A binder for this site had to cover an exposed, largely hydrophobic loop while accommodating the charged side chains around it. Burying nonpolar surface is generally favorable, but polar groups that lose their water need new partners. The target was a thiol-disulfide isomerase-like thioredoxin from Paenibacillus.

Target sequence: MSVVELTSIEEIDSFIEINPLSMLYVSQEDCNVCHAIYPKLKTMLKLYPKLALARVNASQVEEITGRFLIFSVPTILIFLDGREYLREGRFVQFEQLKKQLQLLSDEV

Starting binder, a 73-residue helical miniprotein: DLERAIREFARVFFAAERGDPNAEERFKEVARRNRLTVREVAEIFRLAERTGDREMAENFGEFFRAYAEEAAQ

Structure prediction before any mutation:
């Protein structure tokens, strides 16, 4: 699994289109919860090599908030075949997320 | 447009998380600046609720209720 930093709305749209199963991790630099959650998420995602992971800084790509209805960080968006399937916020339920990712991985 | 209004609201919530004490007033200012009716802000609130982020939806609802009370005066 590789992690990509996306820096424009065009890169975000392309990333979602190109990858059958993808996750966007939307964060900001001054977000303590984002810093705490990301390492756990990255470790967990090693179990799901078919999932493409990208990071987006919402302060750098402000358009992402209006495009995807994002009002807080961190926001985790999961896309299947170009469509948003699931999202989680700061109180992510990791065991539930793992179950969903297993099901989605079986479909791609 | 809708995406711009949502982006402006998101800016308010991001600043609130950084400790901005004026978040509620800035929320109302966004609504006024974009000339949004109470109904239109309620529609954006419904979109926010559909995201499933309960904490964010609760915070949005608090500010929406404050805006609706102001508009009723």
């Amino acid at each position: 699994m590789s992690v990509v930093e996306l820096t424009s709305i065009e890169e975000i749209d392309s990333f979602i289109e190109i990858n059958p199963l993808s996750m966007l991790y939307v964060s900001q630099e001054d977000c303590n919860v984002c810093h705490a959650i990301y390492p756990k998420l990255k470790t967990m995602l090693k179990l799901y090599p078919k999932l493409a992971l990208a990071r987006v800084n919402a302060s750098q790509v402000e358009e992402i908030t209006g495009r995807f209805l994002i009002f807080s960080v961190p926001t985790i968006l999961i896309f299947l075949d170009g469509r948003e399937y699931l999202r989680e916020g700061r109180f992510v339920q990791f065991e539930q997320l793992k179950k969903q990712l297993q099901l989605l991985s079986d479909e791609v | 447009d809708l995406e711009r209004a949502i982006r402006e609201f998101a800016r308010v919530f991001f600043a609130a998380e950084r400790g901005d004490p004026n978040a509620e007033e800035r929320f109302k200012e966004v609504a006024r600046r974009n000339r949004l009716t109470v109904r239109e802000v309620a529609e954006i609130f419904r979109l926010a609720e559909r995201t499933g982020d309960r904490e964010m939806a609760e915070n949005f609802g608090e500010f929406f209720r404050a805006y609706a009370e102001e508009a009723a005066q």

The structures and binding effects described here were all computed, and only experiments could confirm them.

In the starting model, side chains from binder helices 1, 3 and 4 gathered around Phe71, in the target loop running from Leu69 to Val73. The target's Glu62, Arg67 and Arg90 formed salt bridges with the binder. Each variant was built on the current lead, initially this starting design, and compared with it.

A48F was predicted to diminish binding sharply. The binder's Ala48, in helix 3, had rested against target Phe71, and the variant could not be placed reliably on the target. A phenyl ring probably needed more room than the alanine methyl had occupied.

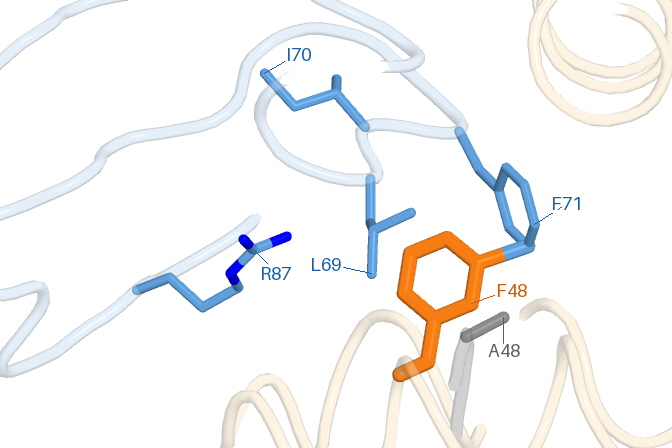
A48F near target Leu69, Phe71 and Arg87, with the old side chain gray, the new one orange and target residues blue. Here and below, any dashes link polar atoms that lie close in one sampled model; the text goes by what most predictions agree on, which may be fewer bonds.

E17K/L47I scored far below the current lead and gave no dependable model of the complex. Binder Glu17, in helix 1, had paired with target Arg90, while Leu47 in helix 3 had touched target Leu69. Lysine may have been repelled by the arginine, and β-branched isoleucine may have fitted poorly, but their effects could not be separated.

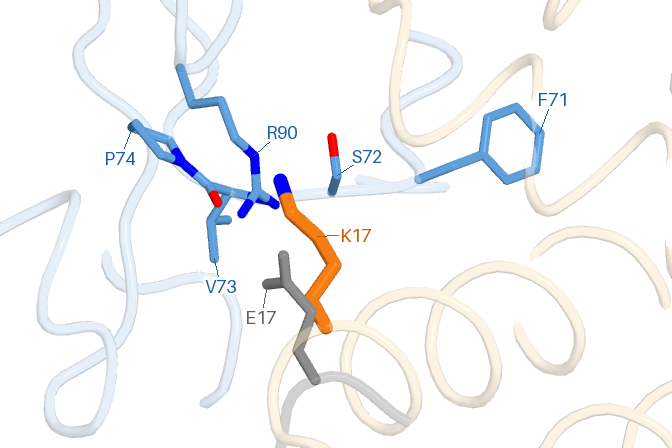
E17K, laid onto the earlier design's pose, near target Ser72, Val73 and Arg90.

With F13Y/E17D, predicted affinity decreased steeply, and the binding mode was again uncertain. The binder's Phe13, in helix 1, had contacted target Phe71, so tyrosine may have pushed a hydroxyl into nonpolar surroundings. Aspartate kept the charge of Glu17 but shortened its reach toward Arg90. Either mutation could have been responsible.

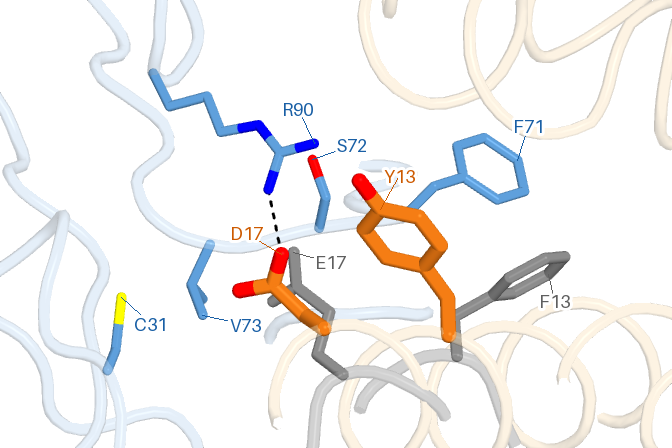
F13Y/E17D near target Phe71, Ser72 and Arg90.

F13M was predicted to boost binding greatly and became the current lead. Methionine only grazed target Phe71, but the binder's Ala10 and Phe14 both gained contact with that ring. Replacing a rigid aromatic group with a flexible chain plausibly let helix 1 settle more closely around it.

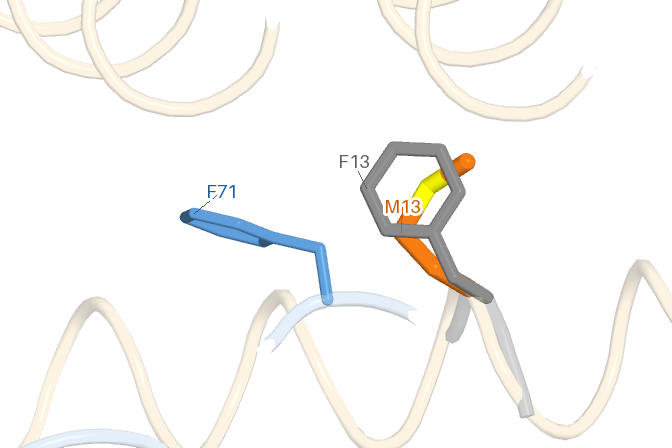
F13M beside target Phe71.

F14L scored far below this new lead. From helix 1, binder Phe14 had spanned target Gln28, Ala58, Thr65, Phe71, Ser72 and Val73. Leucine retained Gln28, Ser72 and Val73 but lost the others, suggesting that in this background the smaller side chain left the patch underfilled.

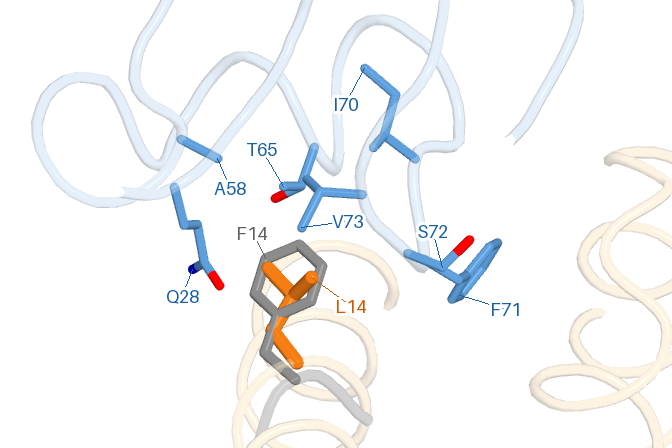
F14L among target Gln28, Ala58, Thr65, Phe71, Ser72 and Val73.

A10T brought a large decrease in predicted affinity. Threonine kept the alanine's contacts with target Thr65 and Phe71 and added a hydrogen bond to the Ile70 backbone, while binder Leu47 reached Phe71. However, the binder lost its Ile6 contact with Leu69, its Phe14 contact with Phe71 and its Arg18 salt bridge to Asp30. The extra bulk apparently shifted helix 1, costing more than the hydrogen bond returned.

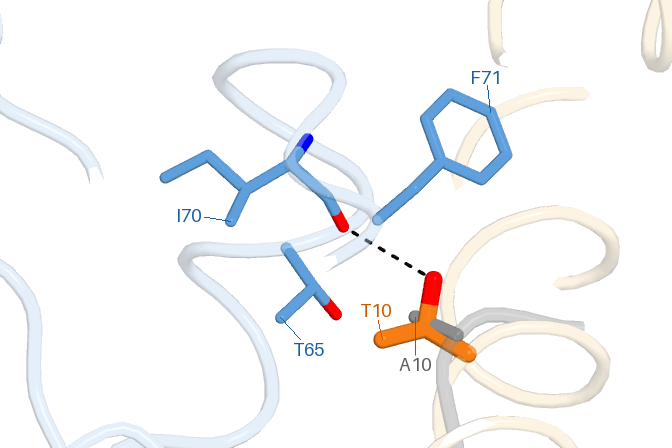
A10T beside target Thr65, Ile70 and Phe71.

F14L/F60S was predicted to diminish binding severely, and no trustworthy complex emerged. Binder Phe60, in helix 4, had joined Phe14 in contacting target Phe71, so both mutations removed aromatic surface from around that ring. Because F14L alone had already fared badly, the cost of serine remained unknown.

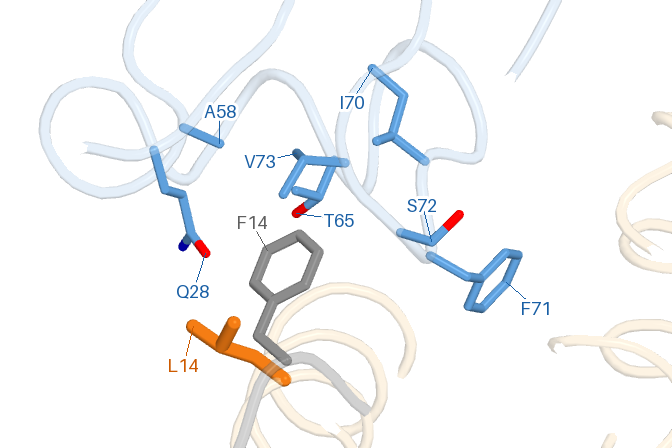
F14L, laid onto the earlier design's pose, near target Thr65, Phe71 and Val73.

R7E scored far below the current lead. Binder Arg7, in helix 1, had lain against target Glu62. Glutamate still touched that residue but brought two negative charges together, and binder Ala10 lost contact with Phe71. Electrostatic repulsion was the likely cause.

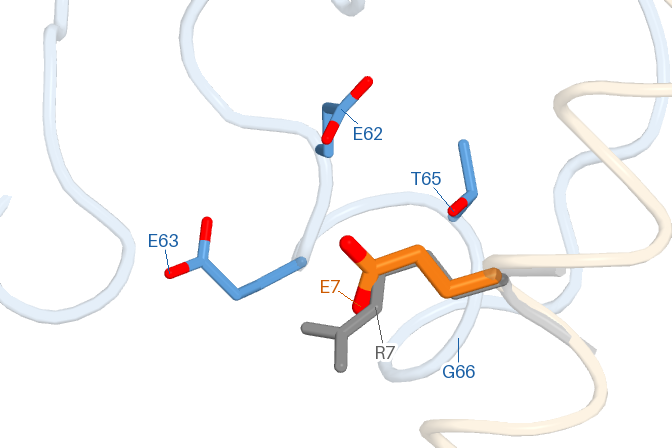
R7E near target Glu62 and Glu63.

Predicted affinity decreased heavily with F14Y, which left the binder without a convincing position on the target. Tyrosine preserved the ring that had reached from Gln28 to Val73, so its added hydroxyl presumably lacked space or a hydrogen-bonding partner.

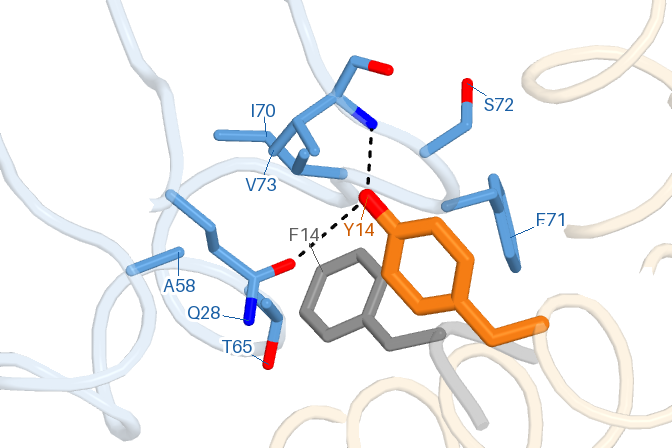
F14Y among target Gln28, Ala58, Thr65, Phe71 and Val73.

M56L was predicted to diminish binding by a wide margin. Binder Met56, in helix 4, had touched target Phe71 and Ser72. Leucine reached only Phe71, and binder Phe14 lost contact with Ala58. The shorter, branched chain seemed less able to follow the loop's surface.

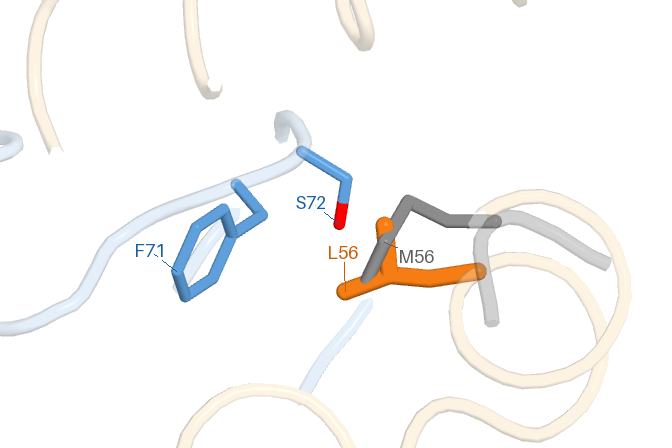
M56L beside target Phe71 and Ser72.

E8D scored above the current lead and replaced it, so the binder now carried E8D/F13M. Neither glutamate nor aspartate at this helix 1 position made a persistent contact with the target, and the contacts therefore did not explain the gain.

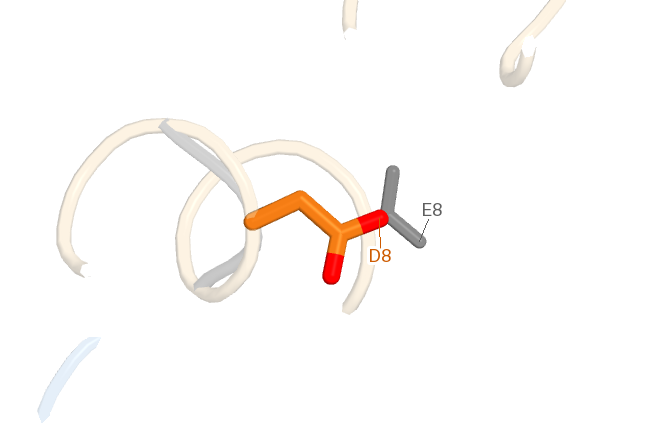
E8D, with no target residue close enough to be drawn.

For L47F/M56F, predicted affinity decreased greatly. Binder Phe47 still touched target Leu69, but Phe56 kept only Phe71 and lost Ser72, as leucine had. The binder's Arg18 also lost a hydrogen bond to Gln28, and Thr51 lost contact with Phe71. The rings may have crowded the interface, although neither was tested alone.

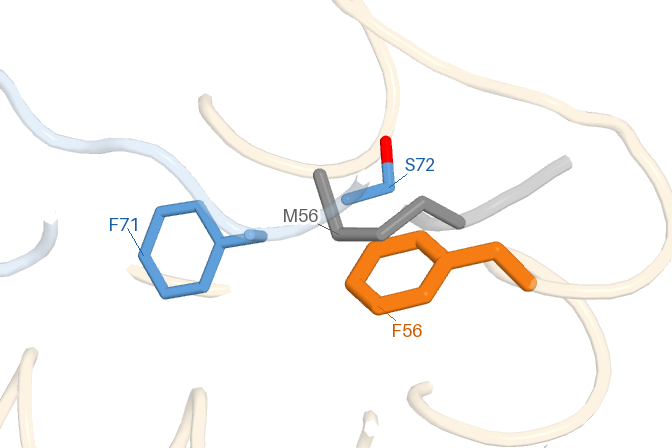
M56F beside target Phe71 and Ser72.

E3Y was predicted to diminish binding strongly. Near the start of helix 1, binder Glu3 had lain against target Gly66 and Arg67 and formed a salt bridge with the arginine. Tyrosine touched only Gly66, so losing the charge pair probably accounted for the drop.

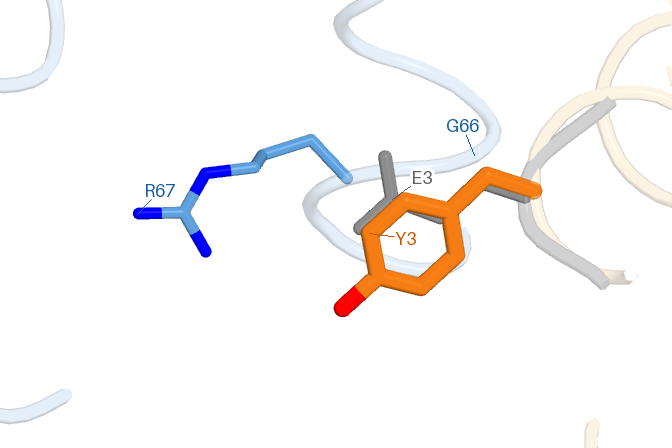
E3Y near target Gly66 and Arg67.

A48S/F60K scored far below the current lead, with no reliable bound arrangement. Both original binder residues had contacted target Phe71. A hydroxyl and a charged amine would be costly to bury against that ring, and lysine might also have disturbed the binder's core, but the blame could not be apportioned.

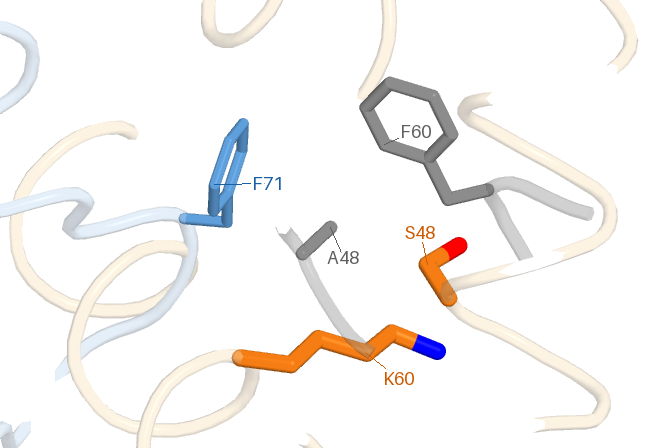
A48S/F60K, laid onto the earlier design's pose, around target Phe71.

M13R caused a steep decrease in predicted affinity and left the complex poorly defined. Although binder Met13 had made only glancing contact with target Phe71, its position was evidently sensitive. Arginine is flexible too, but its bulky, charged tip probably suited this nonpolar neighborhood poorly.

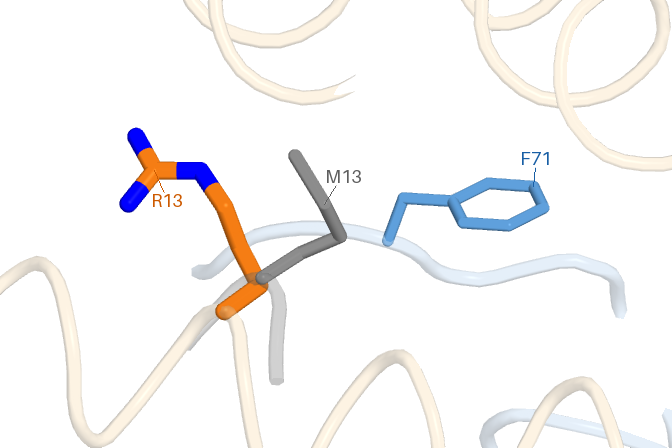
M13R beside target Phe71.

E3I/F14M was predicted to diminish binding considerably. Binder Ile3 kept target Gly66 but lost Arg67 and the salt bridge, echoing E3Y. Met14 touched Ile70, Phe71 and Ser72 while giving up Gln28, Ala58, Thr65 and Val73. Both losses could have contributed.

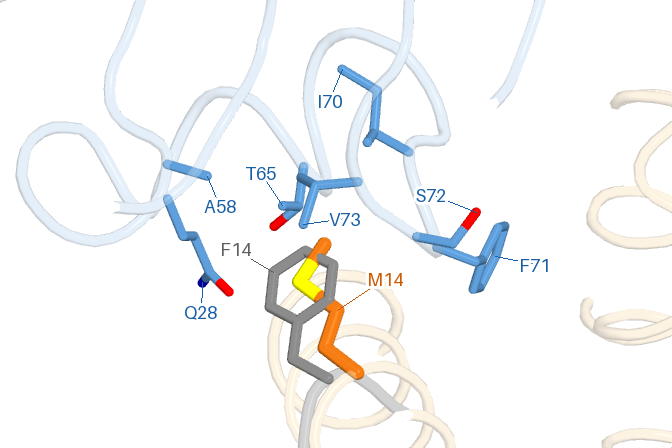
F14M among target Gln28, Thr65, Ile70, Phe71, Ser72 and Val73.

F14L/E17Q was predicted to boost binding and became the current lead. Binder Leu14 gave up target Ala58 and Thr65 but held Gln28, Ser72, Val73 and, this time, Phe71. Gln17 traded the Arg90 salt bridge for contact with Ser72 and a hydrogen bond to the Val73 backbone, while binder Ile44 lost contact with Phe71.

Unlike a carboxylate, the glutamine amide can donate as well as accept hydrogen bonds, and it may have anchored the loop in a way that suited leucine. Still, E17Q was never tested alone, and the earlier F14L variants lacked E8D, so the gain belonged to the pair in this background.

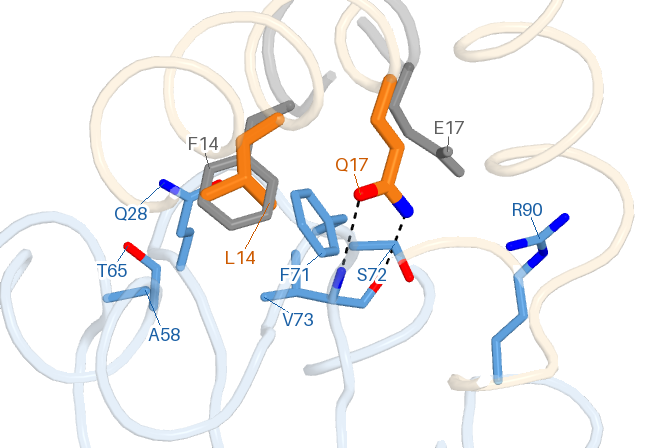
F14L/E17Q near target Gln28, Phe71, Ser72, Val73 and Arg90.

The best design overall carried E8D/F13M/F14L/E17Q. It scored far above the starting binder, and its interface was predicted with confidence.

Final sequence: DLERAIRDFARVMLAAQRGDPNAEERFKEVARRNRLTVREVAEIFRLAERTGDREMAENFGEFFRAYAEEAAQ

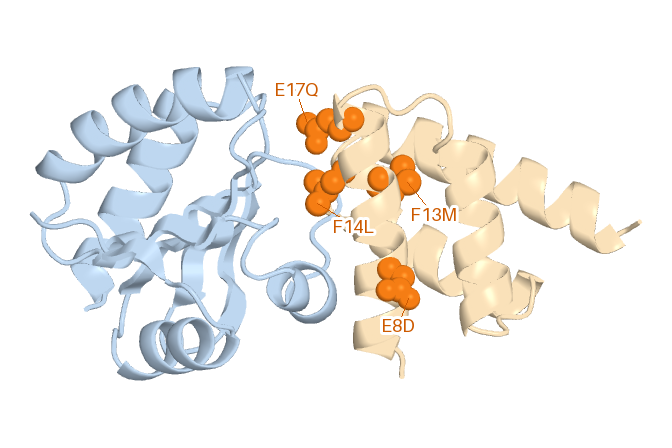
The final complex, with the target pale blue, the binder pale orange and side chains that differ from the start as orange spheres.

Taken together, the predictions favored a snug nonpolar enclosure for target Phe71, built from binder Ile6, Ala10, Met13, Leu14, Ala48, Met56 and Phe60, with Leu47 covering target Leu69. Small alanines suited positions 10 and 48, and flexible methionines suited 13 and 56. Position 14 called for a hydrophobic side chain matched to its neighbors: phenylalanine was preferred alongside Glu17, whereas leucine worked alongside Gln17 and its hydrogen bond to the target backbone.

Around the rim, the models favored complementary charges: binder Glu3 against target Arg67, Arg7 and Arg11 near Glu62, and Asp53 and Glu55 against Arg90. Hydrogen bonds from binder Asp53 to Ser72 and from Arg18 to Gln28 completed the site, and Asp8 was preferred for reasons that remained unclear. The predictions argued against enlarging the alanines, placing hydroxyls or charges in the enclosure around Phe71, removing the acid at position 3, or facing Glu62 with another acid.